The target is the TY-Chap N-terminal domain-containing protein from Micrococcales.

Target sequence: MSAWDEFESALARVFRDITDRVFVIIAAEADPTRYVQFAGQPSRLDAEAPGADVVSDADESVLRASGWMAPTTEQPNWTAALALPALHGEYADLASRCVAALRDAFGIGAPEELAYRAWREAEQMPRGVTWSKERIAELDPGADFVVLSSLGISAD

Starting minibinder: MSELSLFLLFKSFGGKLTKEDKKSIKAYVKELEEQGLDDEAILKLATKKAKNFVRRRQAKGFSKFNR

Computed backbone of the complex, before any changes:
């Protein structure tokens, strides 16, 4: 089993930890413009990768062939998404898509070249709502660092 | 919360807050003041809001994620 195959399997498992307000960036340490990134929502996992406007030598035909949705005026990155909860095969397909981006579109030679950053945003008070003391105390304070050690790559 | 305290908060982020970020944070602070929160609580909440903006920007393209 190759290093990329191991990373792909680990990434597919990690997607279950990318829950509401969790953000993850996986990027090449030597050139962080080569990345995949994720945002968790209650019923949705969004993924993004840059195109050739950011990574000038990116192979966008790989991004398209592996199932990334092309950029638009409103979204300058290539995108993918899962409705949550997702099936095992849907997580596996997203992970395969991410490895295609990192290895094949961006030319990253091995997963050891990657590092990750992950955090959970603090919950915000909605605008225009009267807040009780109890509701303010229940706001999620967030987390500056979310540990994803099962990825098997360095934390940034 | 005084204008000085808000200026010092913005300065503590080292220029990483945009004009639009600062406007949003100021509006949030005003709403919290109208609800009667004390200055310490307002500063804590405003700091968390500012941190969310800065971290989302570090993840290029995350502005599309409405979180």
């Amino acid at each position: 089993m190759s290093a990329w195959d191991e990373f792909e399997s680990a990434l597919a498992r990690v997607f279950r930890d990318i829950t509401d307000r969790v953000f993850v960036i996986i990027a090449a340490e030597a050139d962080p413009t080569r990345y995949v990134q994720f945002a968790g929502q209650p019923s949705r996992l969004d993924a993004e990768a840059p195109g050739a406007d950011v990574v000038s030598d990116a192979d966008e035909s790989v991004l398209r062939a592996s199932g990334w949705m092309a950029p638009t005026t409103e979204q300058p990155n290539w995108t993918a998404a899962l409705a949550l909860p997702a099936l095992h095969g849907e997580y596996a397909d997203l992970a395969s898509r991410c490895v295609a981006a990192l290895r094949d579109a961006f030319g990253i030679g091995a997963p050891e070249e990657l590092a990750y950053r992950a955090w959970r945003e603090a919950e915000q008070m909605p605008r225009g709502v009267t807040w009780s003391k109890e509701r303010i105390a229940e706001l999620d304070p967030g987390a500056d660092f979310v540990v994803l050690s099962s990825l098997g790559i360095s934390a940034d | 919360m005084s204008e000085l305290s808000l200026f010092l908060l913005f300065k503590s982020f080292g220029g990483k807050l945009t004009k639009e970020d600062k406007k949003s944070i100021k509006a949030y602070v005003k709403e919290l003041e109208e609800q009667g929160l004390d200055d310490e609580a307002i500063l804590k909440l405003a700091t968390k809001k500012a941190k969310n903006f800065v971290r989302r920007r570090q993840a290029k393209g995350f502005s599309k994620f409405n979180r």

All structures and binding outcomes here are computed predictions, and none has been measured.

## Step 1

What's the likely effect of L37→Y?

Prediction: likely a gain in binding. In a binder loop, L37 rests against target I136. Tyrosine keeps that contact, reaches target M125 and hydrogen-bonds to the backbone of target W131. A larger ring with a polar tip seems to suit this spot, though the whole pose also shifts. This variant becomes the incumbent, the best design so far.

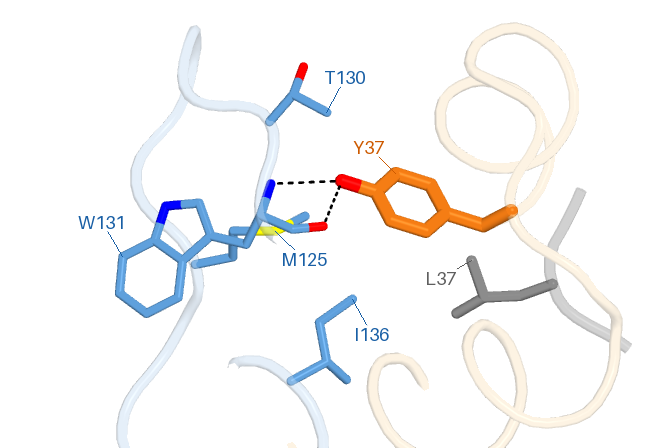
L37→Y beside target M125, T130, W131 and I136, with the old side chain gray, the new one orange and target residues blue. Each close-up shows one of several predicted models, with close polar atoms joined by dashes; the description keeps to bonds found in a majority of the models.

## Step 2

Is R56→L/K64→R/F65→N a good idea for binding?

Prediction: a bad idea, with a steep drop in affinity. In the incumbent, R56 forms a salt bridge with target E121, and F65 lies against target F23, A39 and their neighbors. The variant gives up that charge and that ring, and finds no reliable binding arrangement. No single substitution can be blamed.

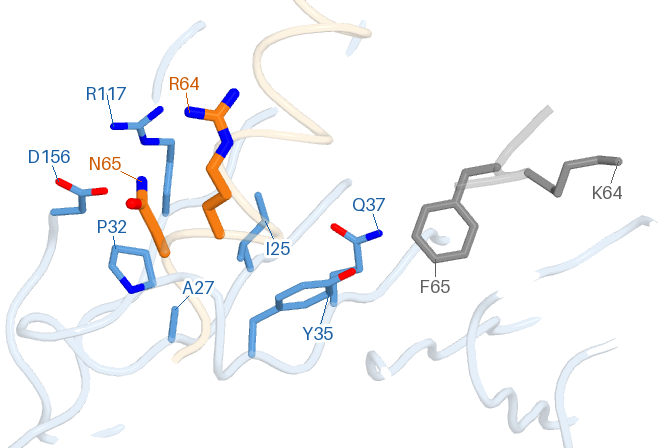
F65→N and K64→R, laid onto the earlier pose, near target I25, Y35, Q37 and R117.

## Step 3

What's the binding verdict on Q58→E?

Prediction: unfavorable, with much weaker binding. At the end of the binder's third helix, Q58 hydrogen-bonds to target R117 and leans on target W119. Glutamate might look like a natural partner for arginine, yet the variant cannot be placed on the target with confidence.

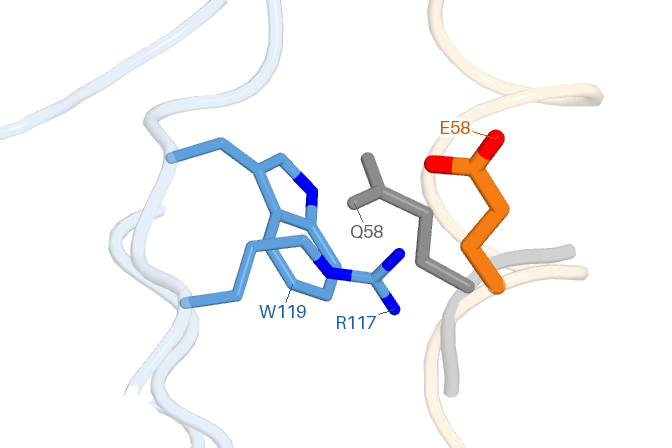
Q58→E beside target R117 and W119.

## Step 4

What is A41→I/A59→L/K60→P likely to do?

Prediction: likely strengthen binding. Both alanines only graze the target. I41, in the third helix, now presses against target K133 and I136, while L59, in the following loop, covers target F23, I25 and W119. P60 keeps lysine's packing but drops a backbone hydrogen bond to target Q37. Added hydrophobic contact plausibly helps, though the credit is shared. All three join the incumbent.

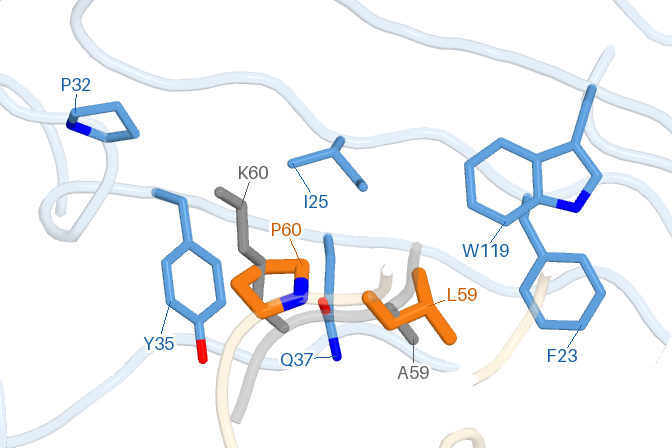
K60→P and A59→L near target F23, I25, Y35, Q37 and W119.

## Step 5

Good idea or bad idea: I41→A/K49→L/F65→Y?

Prediction: bad idea, as binding drops. Alanine surrenders I41's hold on target K133 and I136. L49 touches target Q124 just as lysine does, and Y65 adds hydrogen bonds to target Q41 and D46. The lost packing may be responsible, but this step cannot separate the three. The incumbent stays.

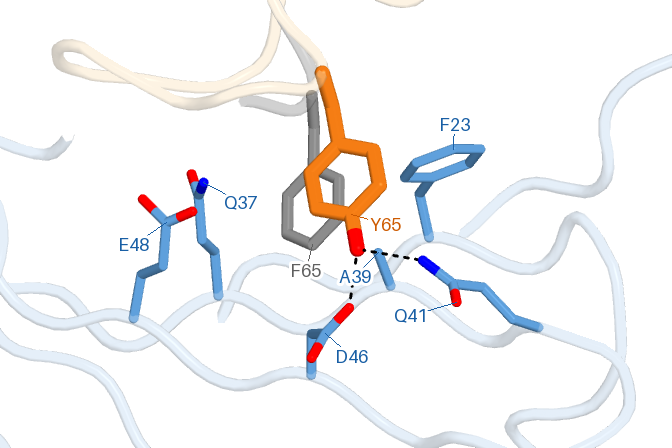
F65→Y near target F23, A39, Q41 and D46.

## Step 6

What's the verdict on L59→R?

Prediction: unfavorable, with weaker binding. Arginine still meets target F23 and W119, and adds a hydrogen bond to target Q37 and a salt bridge to target E48, but loses target I25. The new polar links apparently fail to repay the cost of putting a charge on a hydrophobic patch.

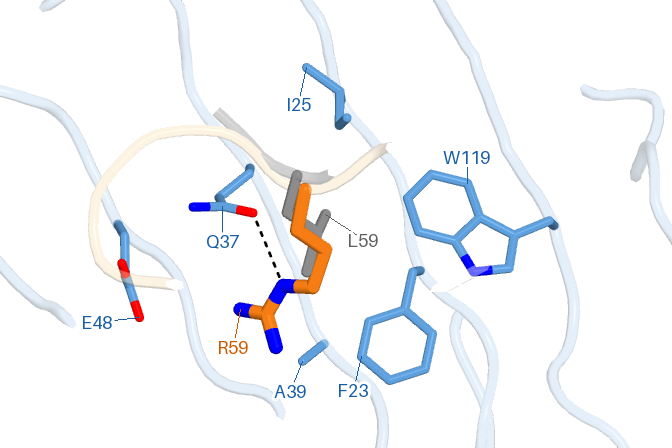
L59→R among target F23, I25, Q37, E48 and W119.

## Step 7

What's the likely effect of A27→G?

Prediction: likely no real change in binding. Alanine and glycine alike only brush target R127 from the binder's second helix, so the methyl group seems to contribute little. The incumbent keeps alanine.

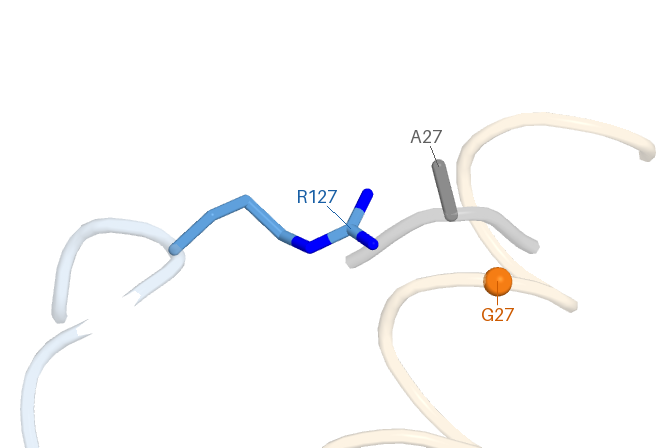
A27→G beside target R127.

## Step 8

Is L59→P a good move?

Prediction: a bad one, and binding falls sharply. Leucine spans target F23, I25 and W119, whereas the proline variant has no dependable pose. Proline has less reach and constrains the backbone, which may distort the turn out of the third helix.

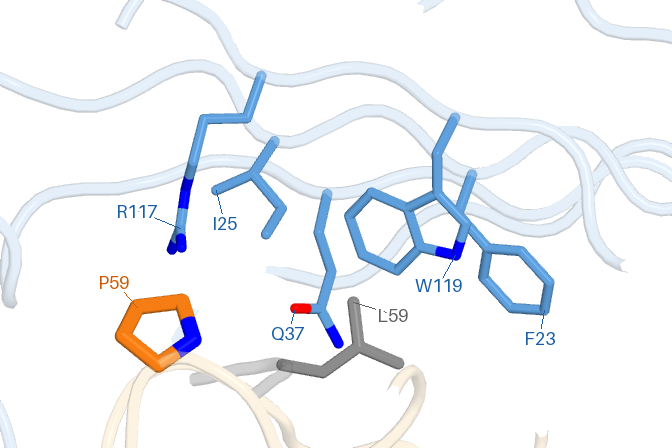
L59→P, laid onto the earlier pose, near target F23, I25 and W119.

## Step 9

What's the binding verdict on L59→D?

Prediction: strongly unfavorable, with much weaker binding. Aspartate touches target I25 and forms a salt bridge with target R117, but abandons target F23 and W119. Neighboring binder residues P60 and S63 lose contacts too. With either charge faring worse than leucine, this site appears to want a hydrophobic side chain.

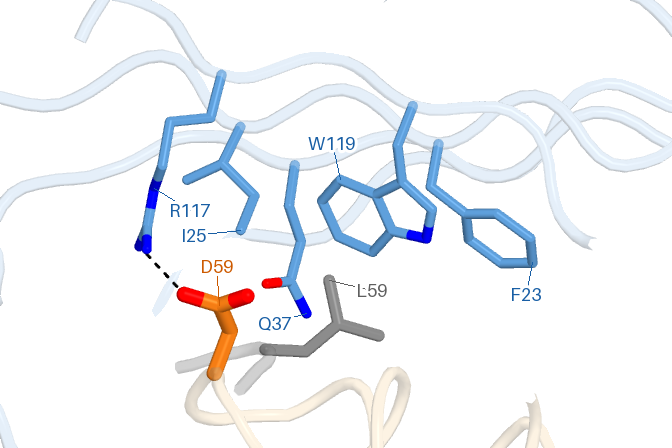
L59→D near target F23, I25, R117 and W119.

## Step 10

What is K44→D likely to do?

Prediction: likely little to binding. From the third helix, K44 just skims target I136 and A137, and aspartate makes no lasting contact. Even a charge reversal seems tolerable with so little to lose. Lysine stays.

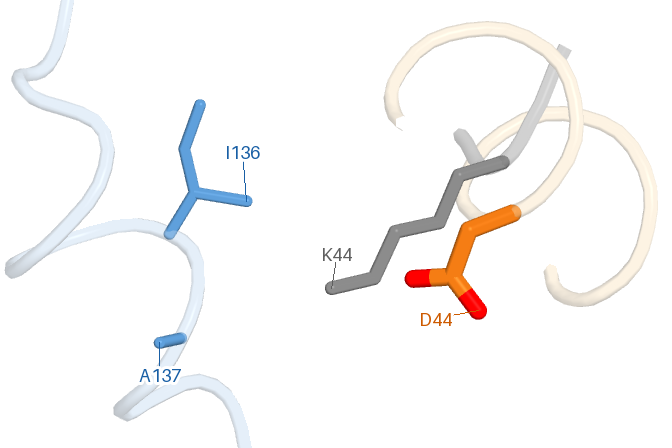
K44→D near target I136 and A137.

## Step 11

Is F65→Y a good idea on its own?

Prediction: a good idea, as affinity rises. In the binder's tail, the ring keeps its place against target F23, A39 and D46, while tyrosine adds hydrogen bonds to target Q41 and D46. Its hydroxyl seems well matched to the patch's polar rim. This suggests that the loss in step 5 comes from the other substitutions. Y65 enters the incumbent.

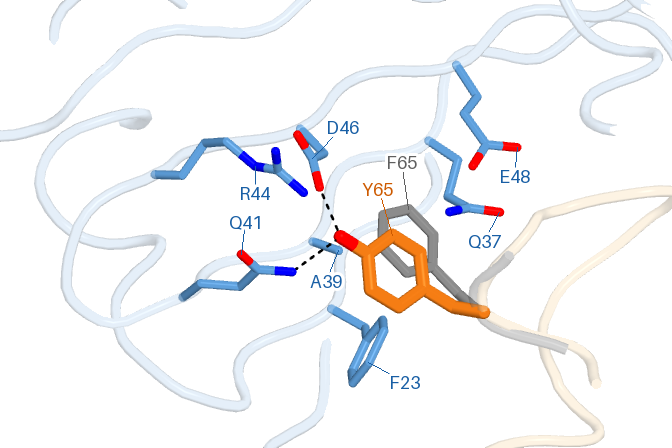
F65→Y among target F23, A39, Q41 and D46.

## Step 12

What's the verdict on K48→A?

Prediction: favorable, with stronger binding. In the third helix, K48 lies against target A122 and L139, which alanine only grazes. Binder K44 now settles onto target I136 and A137, while binder Y28 loses contacts. Removing a long, charged side chain may let the helix sit better, but the contacts give no clear explanation. A48 is carried forward.

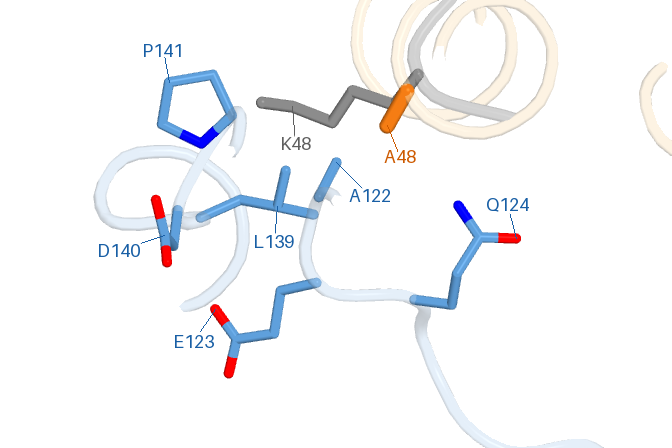
K48→A near target A122, E123, Q124 and L139.

## Step 13

What's the likely effect of L45→N?

Prediction: likely a large loss in binding. L45, also in the third helix, nestles against target M125 and I136. Asparagine makes only glancing contact with target I136 and L139, and binder K44 loses its packing. A polar amide is probably a poor replacement on this greasy surface.

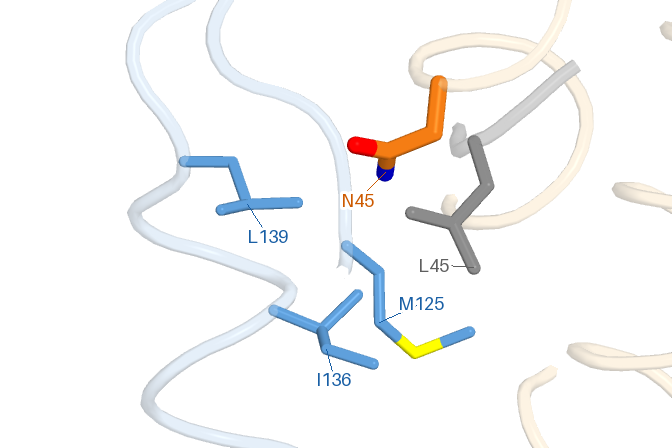
L45→N near target M125, I136 and L139.

## Step 14

Is Q58→E a good idea in the current incumbent?

Prediction: a bad idea, as binding drops, though less than in step 3. Glutamate does form a salt bridge with target R117, but loses glutamine's packing against that residue and target W119. The neutral amide seems to fit better beside the tryptophan.

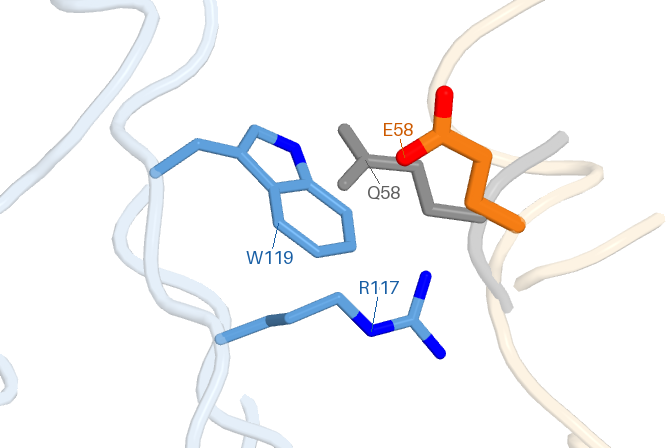
Q58→E beside target R117 and W119.

## Step 15

What's the binding verdict on S5→A/K51→R/Q58→E?

Prediction: unfavorable, with weaker binding. Binder position 5 stays off the interface, and R51, like lysine, is only marginally involved, near target P141. E58 again pairs with target R117 and leaves target W119. Given step 14, it is the likeliest cause.

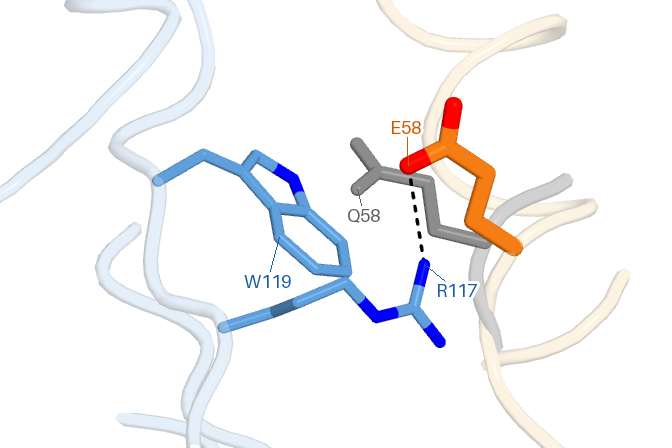
Q58→E near target R117 and W119.

## Step 16

What is I25→V likely to do?

Prediction: likely leave binding about the same. Neither side chain holds a contact with the target from this spot in the binder's second helix, so trimming one carbon seems harmless. The incumbent is unchanged.

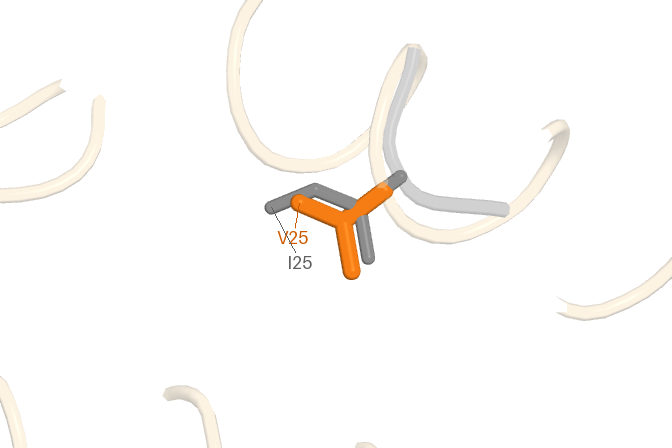
I25→V, with no target residue close enough to draw.

## Step 17

Good idea or bad idea: S5→A alone?

Prediction: neither, really, as binding holds steady. In the binder's first helix, neither serine nor alanine engages the target, consistent with this substitution being a bystander in step 15. Serine stays.

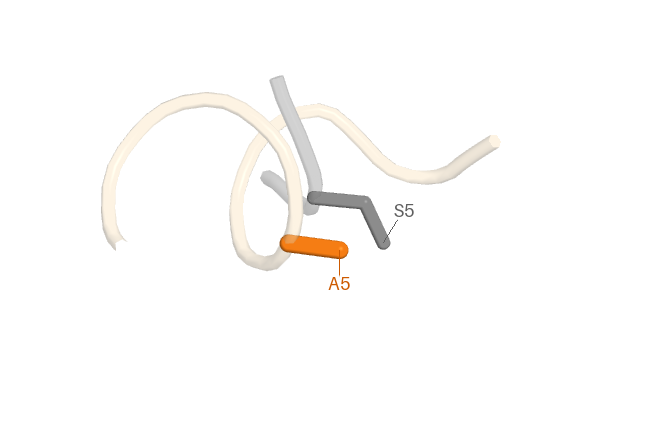
S5→A, with no target residue near enough to show.

## Step 18

What's the verdict on E31→A?

Prediction: indifferent, with no real change in binding. Alanine removes a salt bridge between the binder's second helix and target R127. The pair seems to add little, perhaps because water competes for both charges. The incumbent keeps E31.

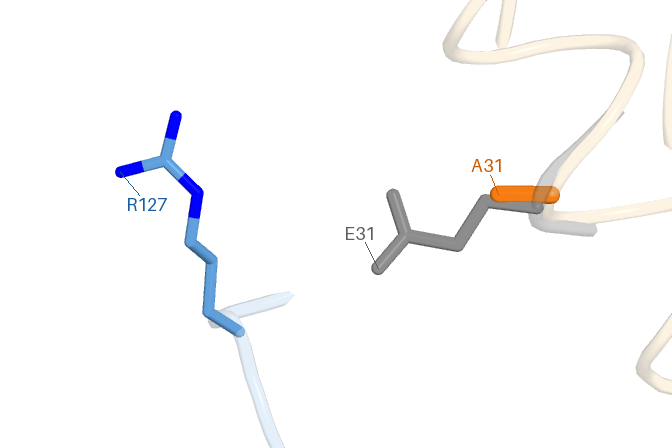
E31→A beside target R127.

## What this target wants

The best design is the incumbent from step 12, carrying L37→Y/A41→I/K48→A/A59→L/K60→P/F65→Y. Its interface is confidently modelled, and it is predicted to bind far better than the starting design.

Final sequence: MSELSLFLLFKSFGGKLTKEDKKSIKAYVKELEEQGYDDEIILKLATAKAKNFVRRRQLPGFSKYNR

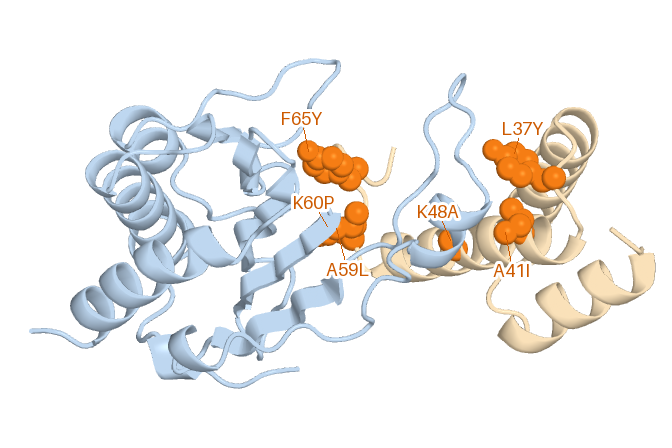
The whole final complex, with the target pale blue, the binder pale orange and the side chains that differ from the start as orange spheres.

The predictions favor hydrophobic cover on two patches. Around target M125 and I136, that means binder Y37 and L45, supported by I41. Around target F23, it means leucine at binder position 59, which also reaches target W119, and tyrosine at 65. Both tyrosines combine packing with hydrogen bonding.

Between the patches, the models prefer a small alanine at binder position 48 and a neutral glutamine at 58. Binder R55 and R56 form salt bridges with target D144 and E121, though neither is tested alone, nor are I41 and P60. Binder positions 5, 25, 27, 31 and 44 tolerate the single substitutions tried.

The predictions argue against asparagine at binder position 45, glutamate at 58, and a charge or proline at 59. On this target, giving up packing to gain a salt bridge is repeatedly predicted to weaken binding.